The target is a putative 4-hydroxy-4-methyl-2-oxoglutarate aldolase from Eubacteriales.

Target sequence: MKSEVRILEKERELFERLREFTVPELCDGAGVFSAMDYHIKPWIGRTKIVGRALTVKVPAGEGAIVSRAIELAGEGDVIVIAGQGVCQCSYWGDHRSLCARLQGAEGVVIDGAFRDLEGCEEAGFPVFARALTCGTAQKTGEGQINVPVSCAGVAVNPGDFIVGDVNGVCVIPRDQAETVLERAAKKVAAQKRTAEEMERTGKAITRIRMDQ

Starting binder sequence: GPAEAERTLQQIERLLAEALRSKRQAQAAGLDSPEANSVIRRIERQADFYKWLVRRARAKIARGEPSTDDDESALEVMIKVLRRYLRGFAALN

All structures and binding effects here are computed predictions, not experimental measurements.

## Trial 1: R42H

Problem: The starting design is the baseline. What does R42H, in binder helix 2, do?

Solution: The modelled interface deteriorates. Binder R42 forms salt bridges with target loop residues E75 and E106, while the variant cannot be placed reliably. Histidine is shorter and mostly uncharged, so it probably cannot replace those bridges in this pose.

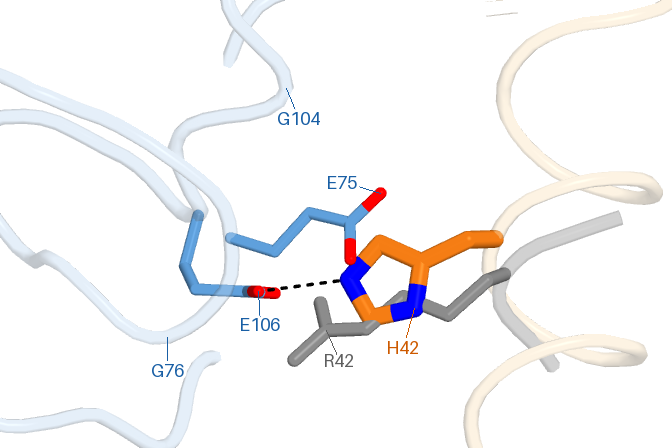
R42H near target E75 and E106, with the old side chain gray, the new one orange and target residues blue. Dashes in these pictures mark polar contacts in a single prediction; the discussion ignores those that don't recur across predictions.

## Trial 2: R42E+L53F

Problem: How does R42E+L53F, a pair of helix 2 changes, compare with the baseline?

Solution: Together they make the modelled interface deteriorate, leaving the pose uncertain. Glutamate may be repelled by target E75 and E106, and phenylalanine adds bulk where binder L53 only grazes target L102. Their effects cannot be separated.

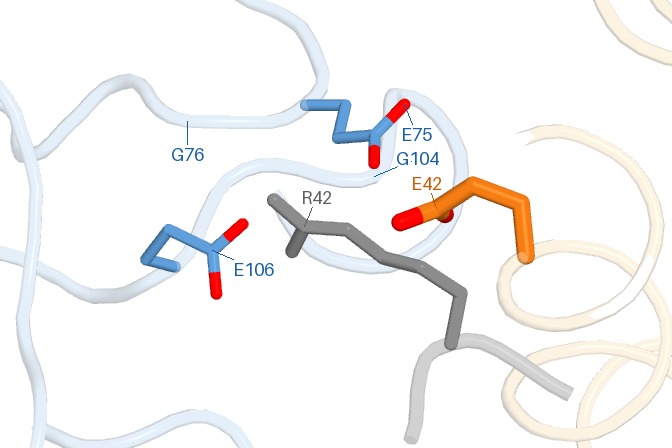
R42E near target E75 and E106.

## Trial 3: R45S+Q46F

Problem: What follows from R45S+Q46F, at neighbouring positions in helix 2?

Solution: The modelled interface deteriorates. In the baseline, binder R45 hydrogen-bonds with target R101 and the backbone of A105, and binder Q46 with the backbone of target R101. No dependable pose emerges for the variant, perhaps because serine lacks the reach and phenylalanine the polar group to maintain this network.

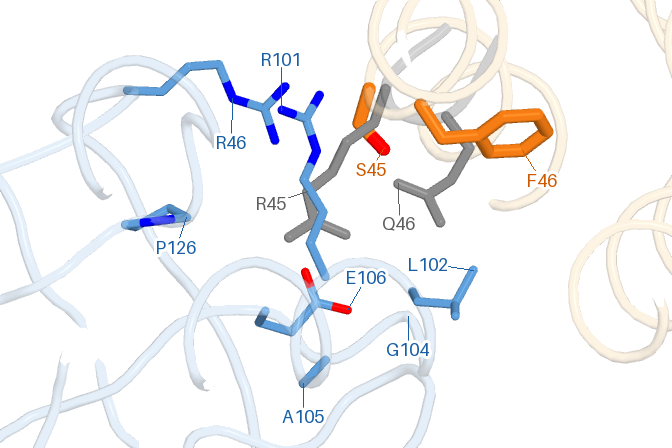
R45S+Q46F near target R101, L102, A105 and E106.

## Trial 4: Q46T+F49W

Problem: How does the binder fare with Q46T+F49W in helix 2?

Solution: Its modelled interface deteriorates, and its placement becomes doubtful. Binder F49 normally rests against target L98, R101 and L102. Tryptophan may be too large there, or threonine too short to keep glutamine's bond to the target R101 backbone.

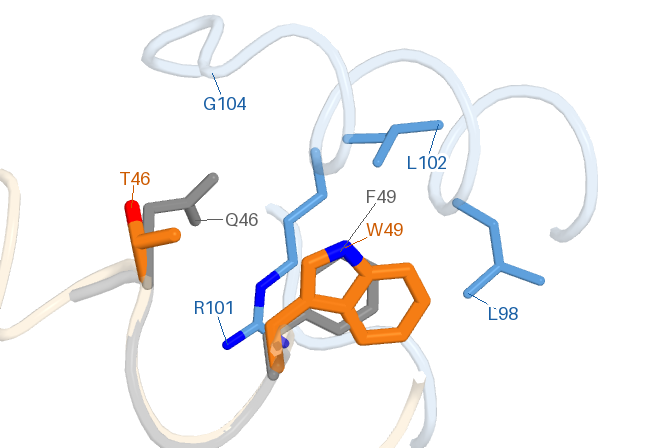
Q46T+F49W laid onto the baseline pose, near target L98, R101 and L102.

## Trial 5: R41E

Problem: R41E reverses a charge in helix 2. What is the effect?

Solution: The reversal makes the modelled interface deteriorate. Binder R41 lies against target R19, another positive residue, so glutamate might seem the better partner. Yet the variant has no reliable pose, and the contacts do not explain why.

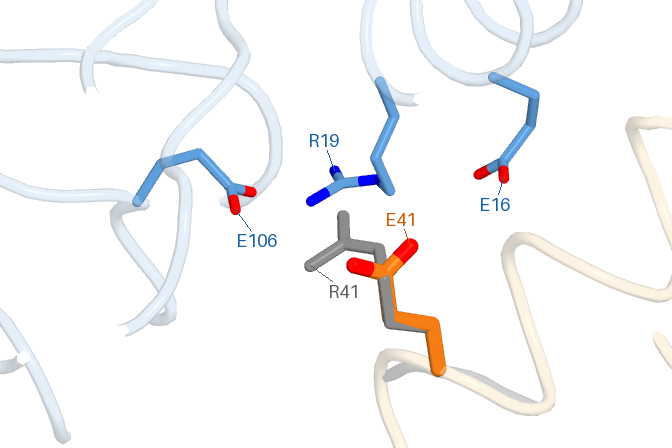
R41E laid onto the baseline pose, near target E16, R19 and E106.

## Trial 6: N37Y

Problem: What happens when N37Y adds an aromatic ring to helix 2?

Solution: The modelled interface deteriorates. Binder N37 only brushes target E16, so there is little contact to lose. With the tyrosine variant's placement uncertain, the cause remains unclear.

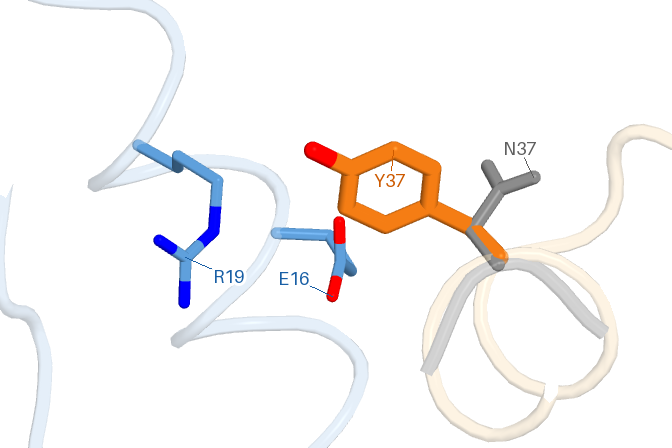
N37Y laid onto the baseline pose, near target E16 and R19.

## Trial 7: F49Y

Problem: F49Y adds a hydroxyl to a helix 2 side chain. How does the model respond?

Solution: With tyrosine, the modelled interface deteriorates and no trustworthy pose remains. Target L98, L102 and the hydrocarbon stem of R101 offer phenylalanine a largely nonpolar surface, where burying a hydroxyl may be costly.

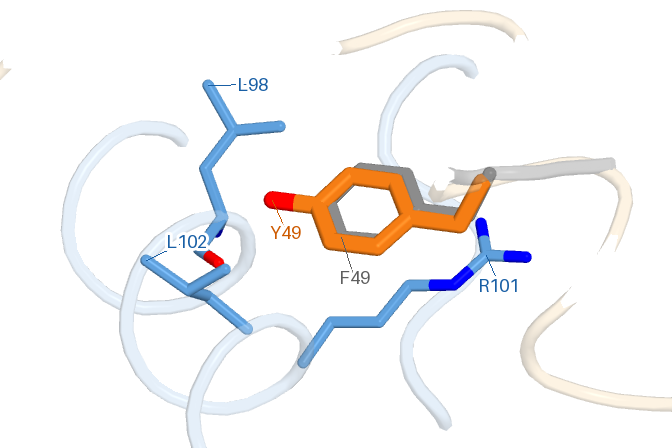
F49Y laid onto the baseline pose, near target L98, R101 and L102.

## Trial 8: F49E

Problem: What about F49E, an acid at the same position?

Solution: The modelled interface deteriorates. Glutamate could in principle pair with target R101, but the binder finds no convincing placement. Losing the ring's packing against target L98 and L102 probably outweighs any attraction.

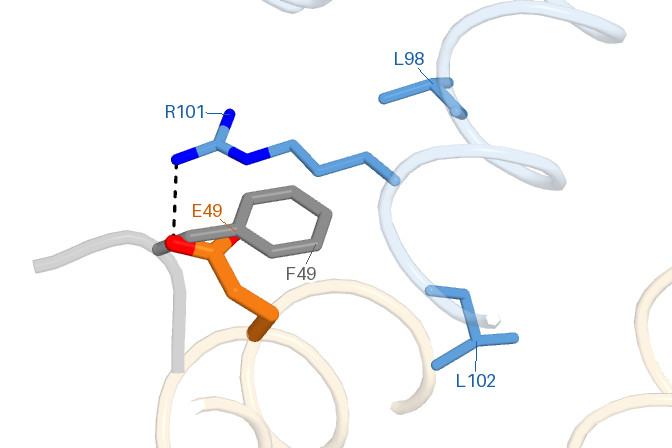
F49E near target L98, R101 and L102.

## Trial 9: V77L

Problem: V77L lengthens a nonpolar side chain in helix 3. What is the effect?

Solution: The modelled interface improves greatly, and this variant becomes the baseline. Where valine contacts target L102, leucine also reaches C99 and Q103, probably filling the space along that target helix better.

The pose shifts too. Binder P34 leaves target E13, binder E35 meets target V5, and binder R41 moves from target R19 to a salt bridge with E9, though close to the positive R12.

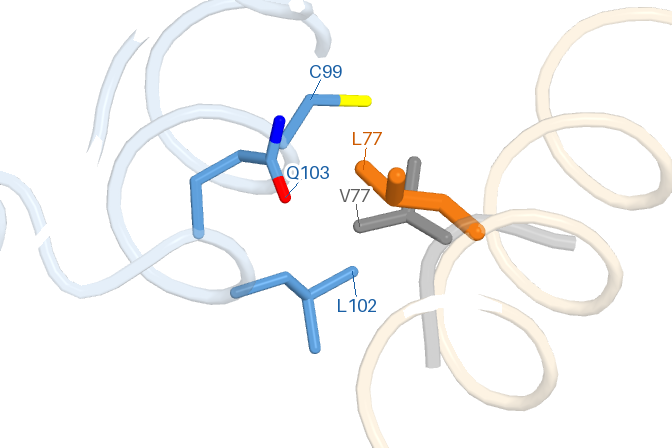
V77L near target C99, L102 and Q103, with the old binder laid onto the new pose.

## Trial 10: R41P

Problem: With V77L carried forward, what does R41P in helix 2 do?

Solution: It makes the modelled interface deteriorate sharply. Binder R41 now forms salt bridges with target E9 and E75 and leans on R12, whereas proline holds no lasting contact. Binder Q46 also loses its hydrogen bond to the target L102 backbone. Besides removing the charge, proline may distort the helix.

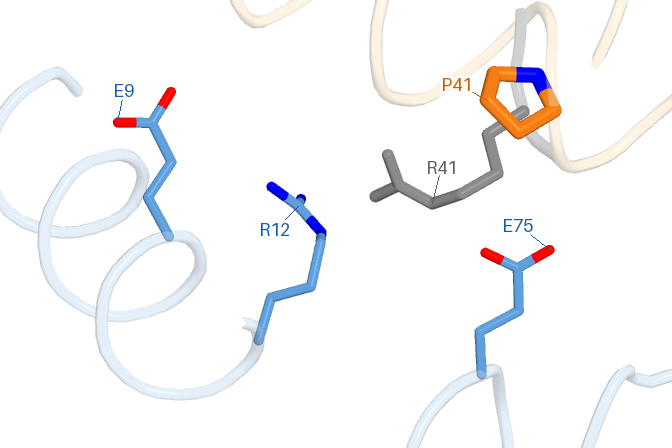
R41P near target E9, R12 and E75.

## Trial 11: V81Y

Problem: How does V81Y, a larger side chain in helix 3, fare?

Solution: The modelled interface deteriorates greatly. Valine and tyrosine alike only skim target L102 and Q103. Elsewhere, binder Y50, R56 and S73 lose their polar links to the target's L102 backbone, E122 and H95, respectively. The ring may nudge the binder out of position while adding no useful packing.

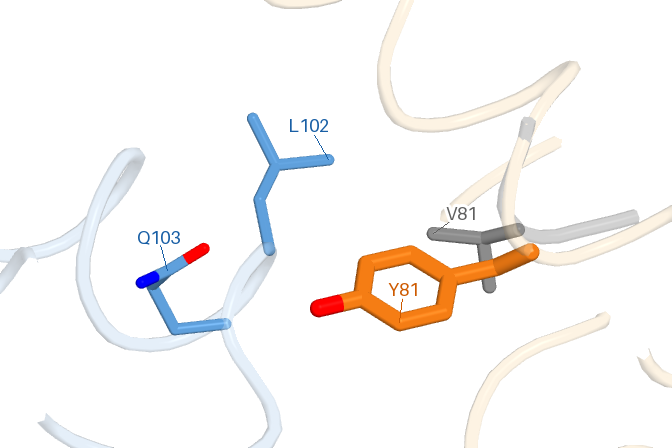
V81Y near target L102 and Q103, with the old binder laid onto the new pose.

## Trial 12: N37R

Problem: What happens when N37R adds a positive charge to helix 2?

Solution: The modelled interface improves, so N37R joins V77L in the baseline. Asparagine has no consistent partner, while arginine forms a salt bridge with target E9, plausibly thanks to its length and charge. There are trades: binder R41 gives up target E9, binder R42 switches from a salt bridge to packing at target E75, and binder Q46 loses its bond to the target L102 backbone.

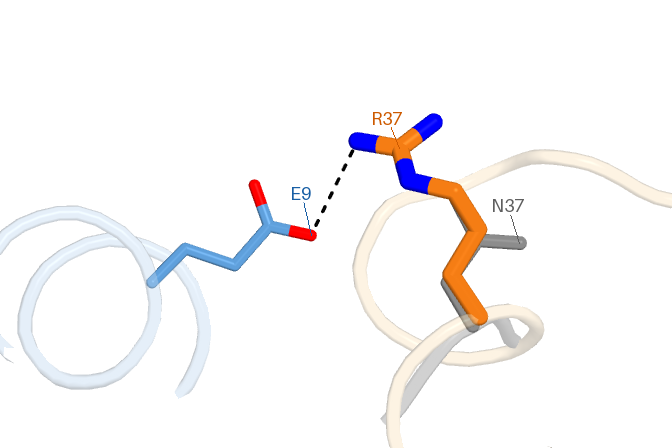
N37R near target E9.

## Trial 13: F49M

Problem: F49M puts a flexible nonpolar chain in helix 2. What results?

Solution: A large deterioration of the modelled interface follows. The ring's contacts with target L98, R101 and L102 give way to an uncertain pose. Alongside the tyrosine and glutamate results, this suggests that the site needs phenylalanine's flat shape as well as its nonpolar character.

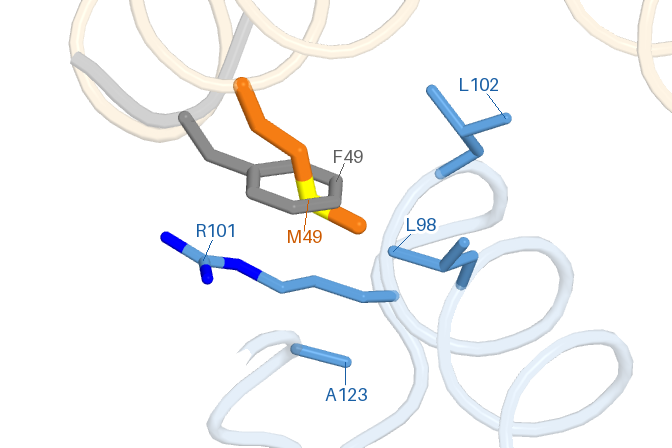
F49M near target L98, R101, L102 and A123.

## Trial 14: Y50M+A74L

Problem: How does Y50M+A74L, in helices 2 and 3 respectively, compare with the baseline?

Solution: The pair improves the modelled interface, and both changes enter the baseline. Methionine keeps tyrosine's packing against target L102 but drops its hydrogen bond to that residue's backbone. Leucine nestles against target L98 and L102, where alanine scarcely reaches H95 and L102.

Binder P34 gains contact with target R6, and binder R42 and S73 recover their polar links to target E75 and H95. Binder R45 and R56 lose theirs to target A105 and E122. Fuller nonpolar packing may explain the gain, but neither change is tested alone.

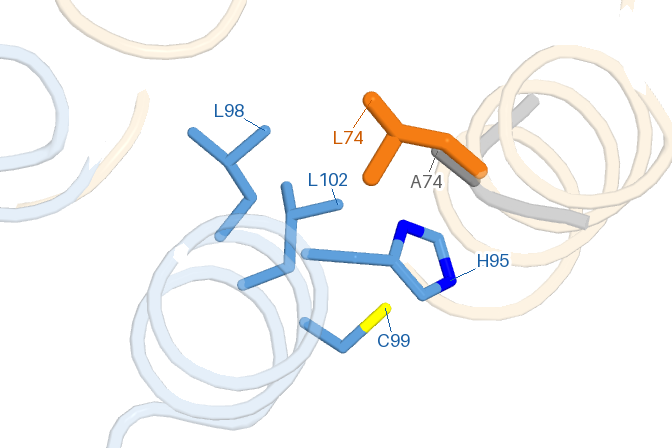
A74L near target H95, L98, C99 and L102.

## Trial 15: L77E

Problem: What does L77E, an acid in helix 3, do?

Solution: The modelled interface deteriorates. Glutamate still touches target L102 and adds a hydrogen bond to Q103, but loses leucine's contact with C99. Binder P34, L53 and S73 also lose contacts. The new bond apparently cannot repay the lost packing and the cost of a charge in nonpolar surroundings.

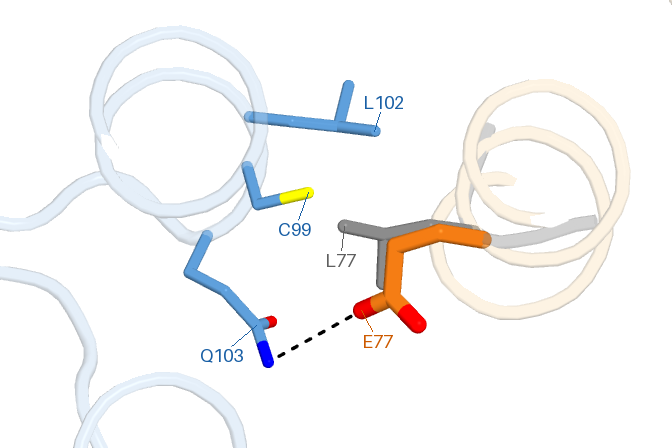
L77E near target C99, L102 and Q103.

## Trial 16: R42H

Problem: How does R42H in helix 2 fare on the current baseline?

Solution: The modelled interface holds about steady, and the baseline keeps arginine. Histidine replaces the salt bridge to target E75 with a hydrogen bond and packing. Binder Q46 regains its bond to the target L102 backbone, while binder P34 loses target R6. Unlike in trial 1, the change is tolerated, perhaps because arginine no longer bridges to target E106 and the binder has more support elsewhere.

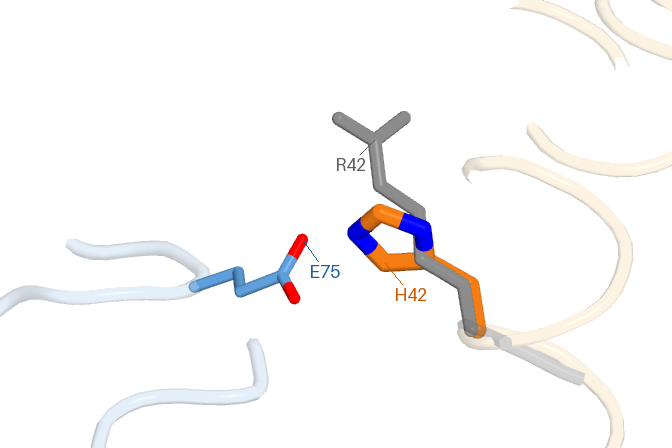
R42H near target E75.

## What the predictions favor

The best design carries N37R+Y50M+A74L+V77L. Its modelled interface is confidently placed and greatly improved over the start.

Final binder sequence: GPAEAERTLQQIERLLAEALRSKRQAQAAGLDSPEARSVIRRIERQADFMKWLVRRARAKIARGEPSTDDDESLLELMIKVLRRYLRGFAALN

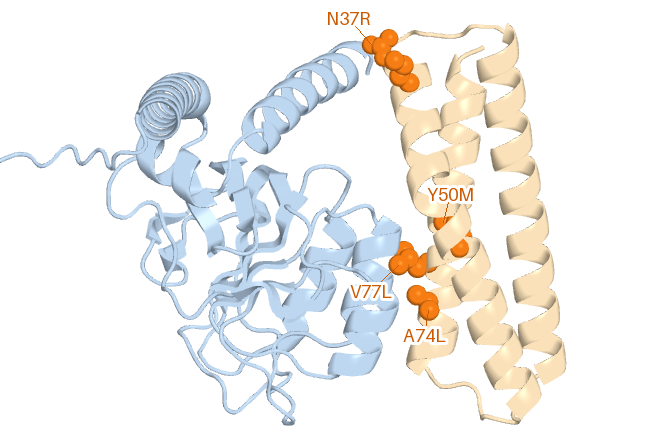
The final complex, with the target pale blue, the binder pale orange and side chains that differ from the start as orange spheres.

The predictions favor nonpolar packing around target L98, C99 and L102, supplied by binder F49, M50, W52 and L53 in helix 2 and L74, L77 and M78 in helix 3. Phenylalanine is preferred at binder position 49, leucine at 77, and methionine at 50 together with leucine at 74.

Around this core, they favor long polar or positive side chains. Binder Q46 hydrogen-bonds to the target R101 backbone, and binder R41, R42 and R45 engage the target acids E9, E75 and E106. Arginine is also favored at binder position 37, although in the final model it is R41 that pairs with target E9. Histidine at binder position 42 is tolerated only in the later setting.

In the binder, the predictions argue against replacing F49, putting glutamate at 77, adding tyrosine's bulk at 81 or placing proline at 41. In the starting pose, they also disfavor glutamate at 41 and tyrosine at 37.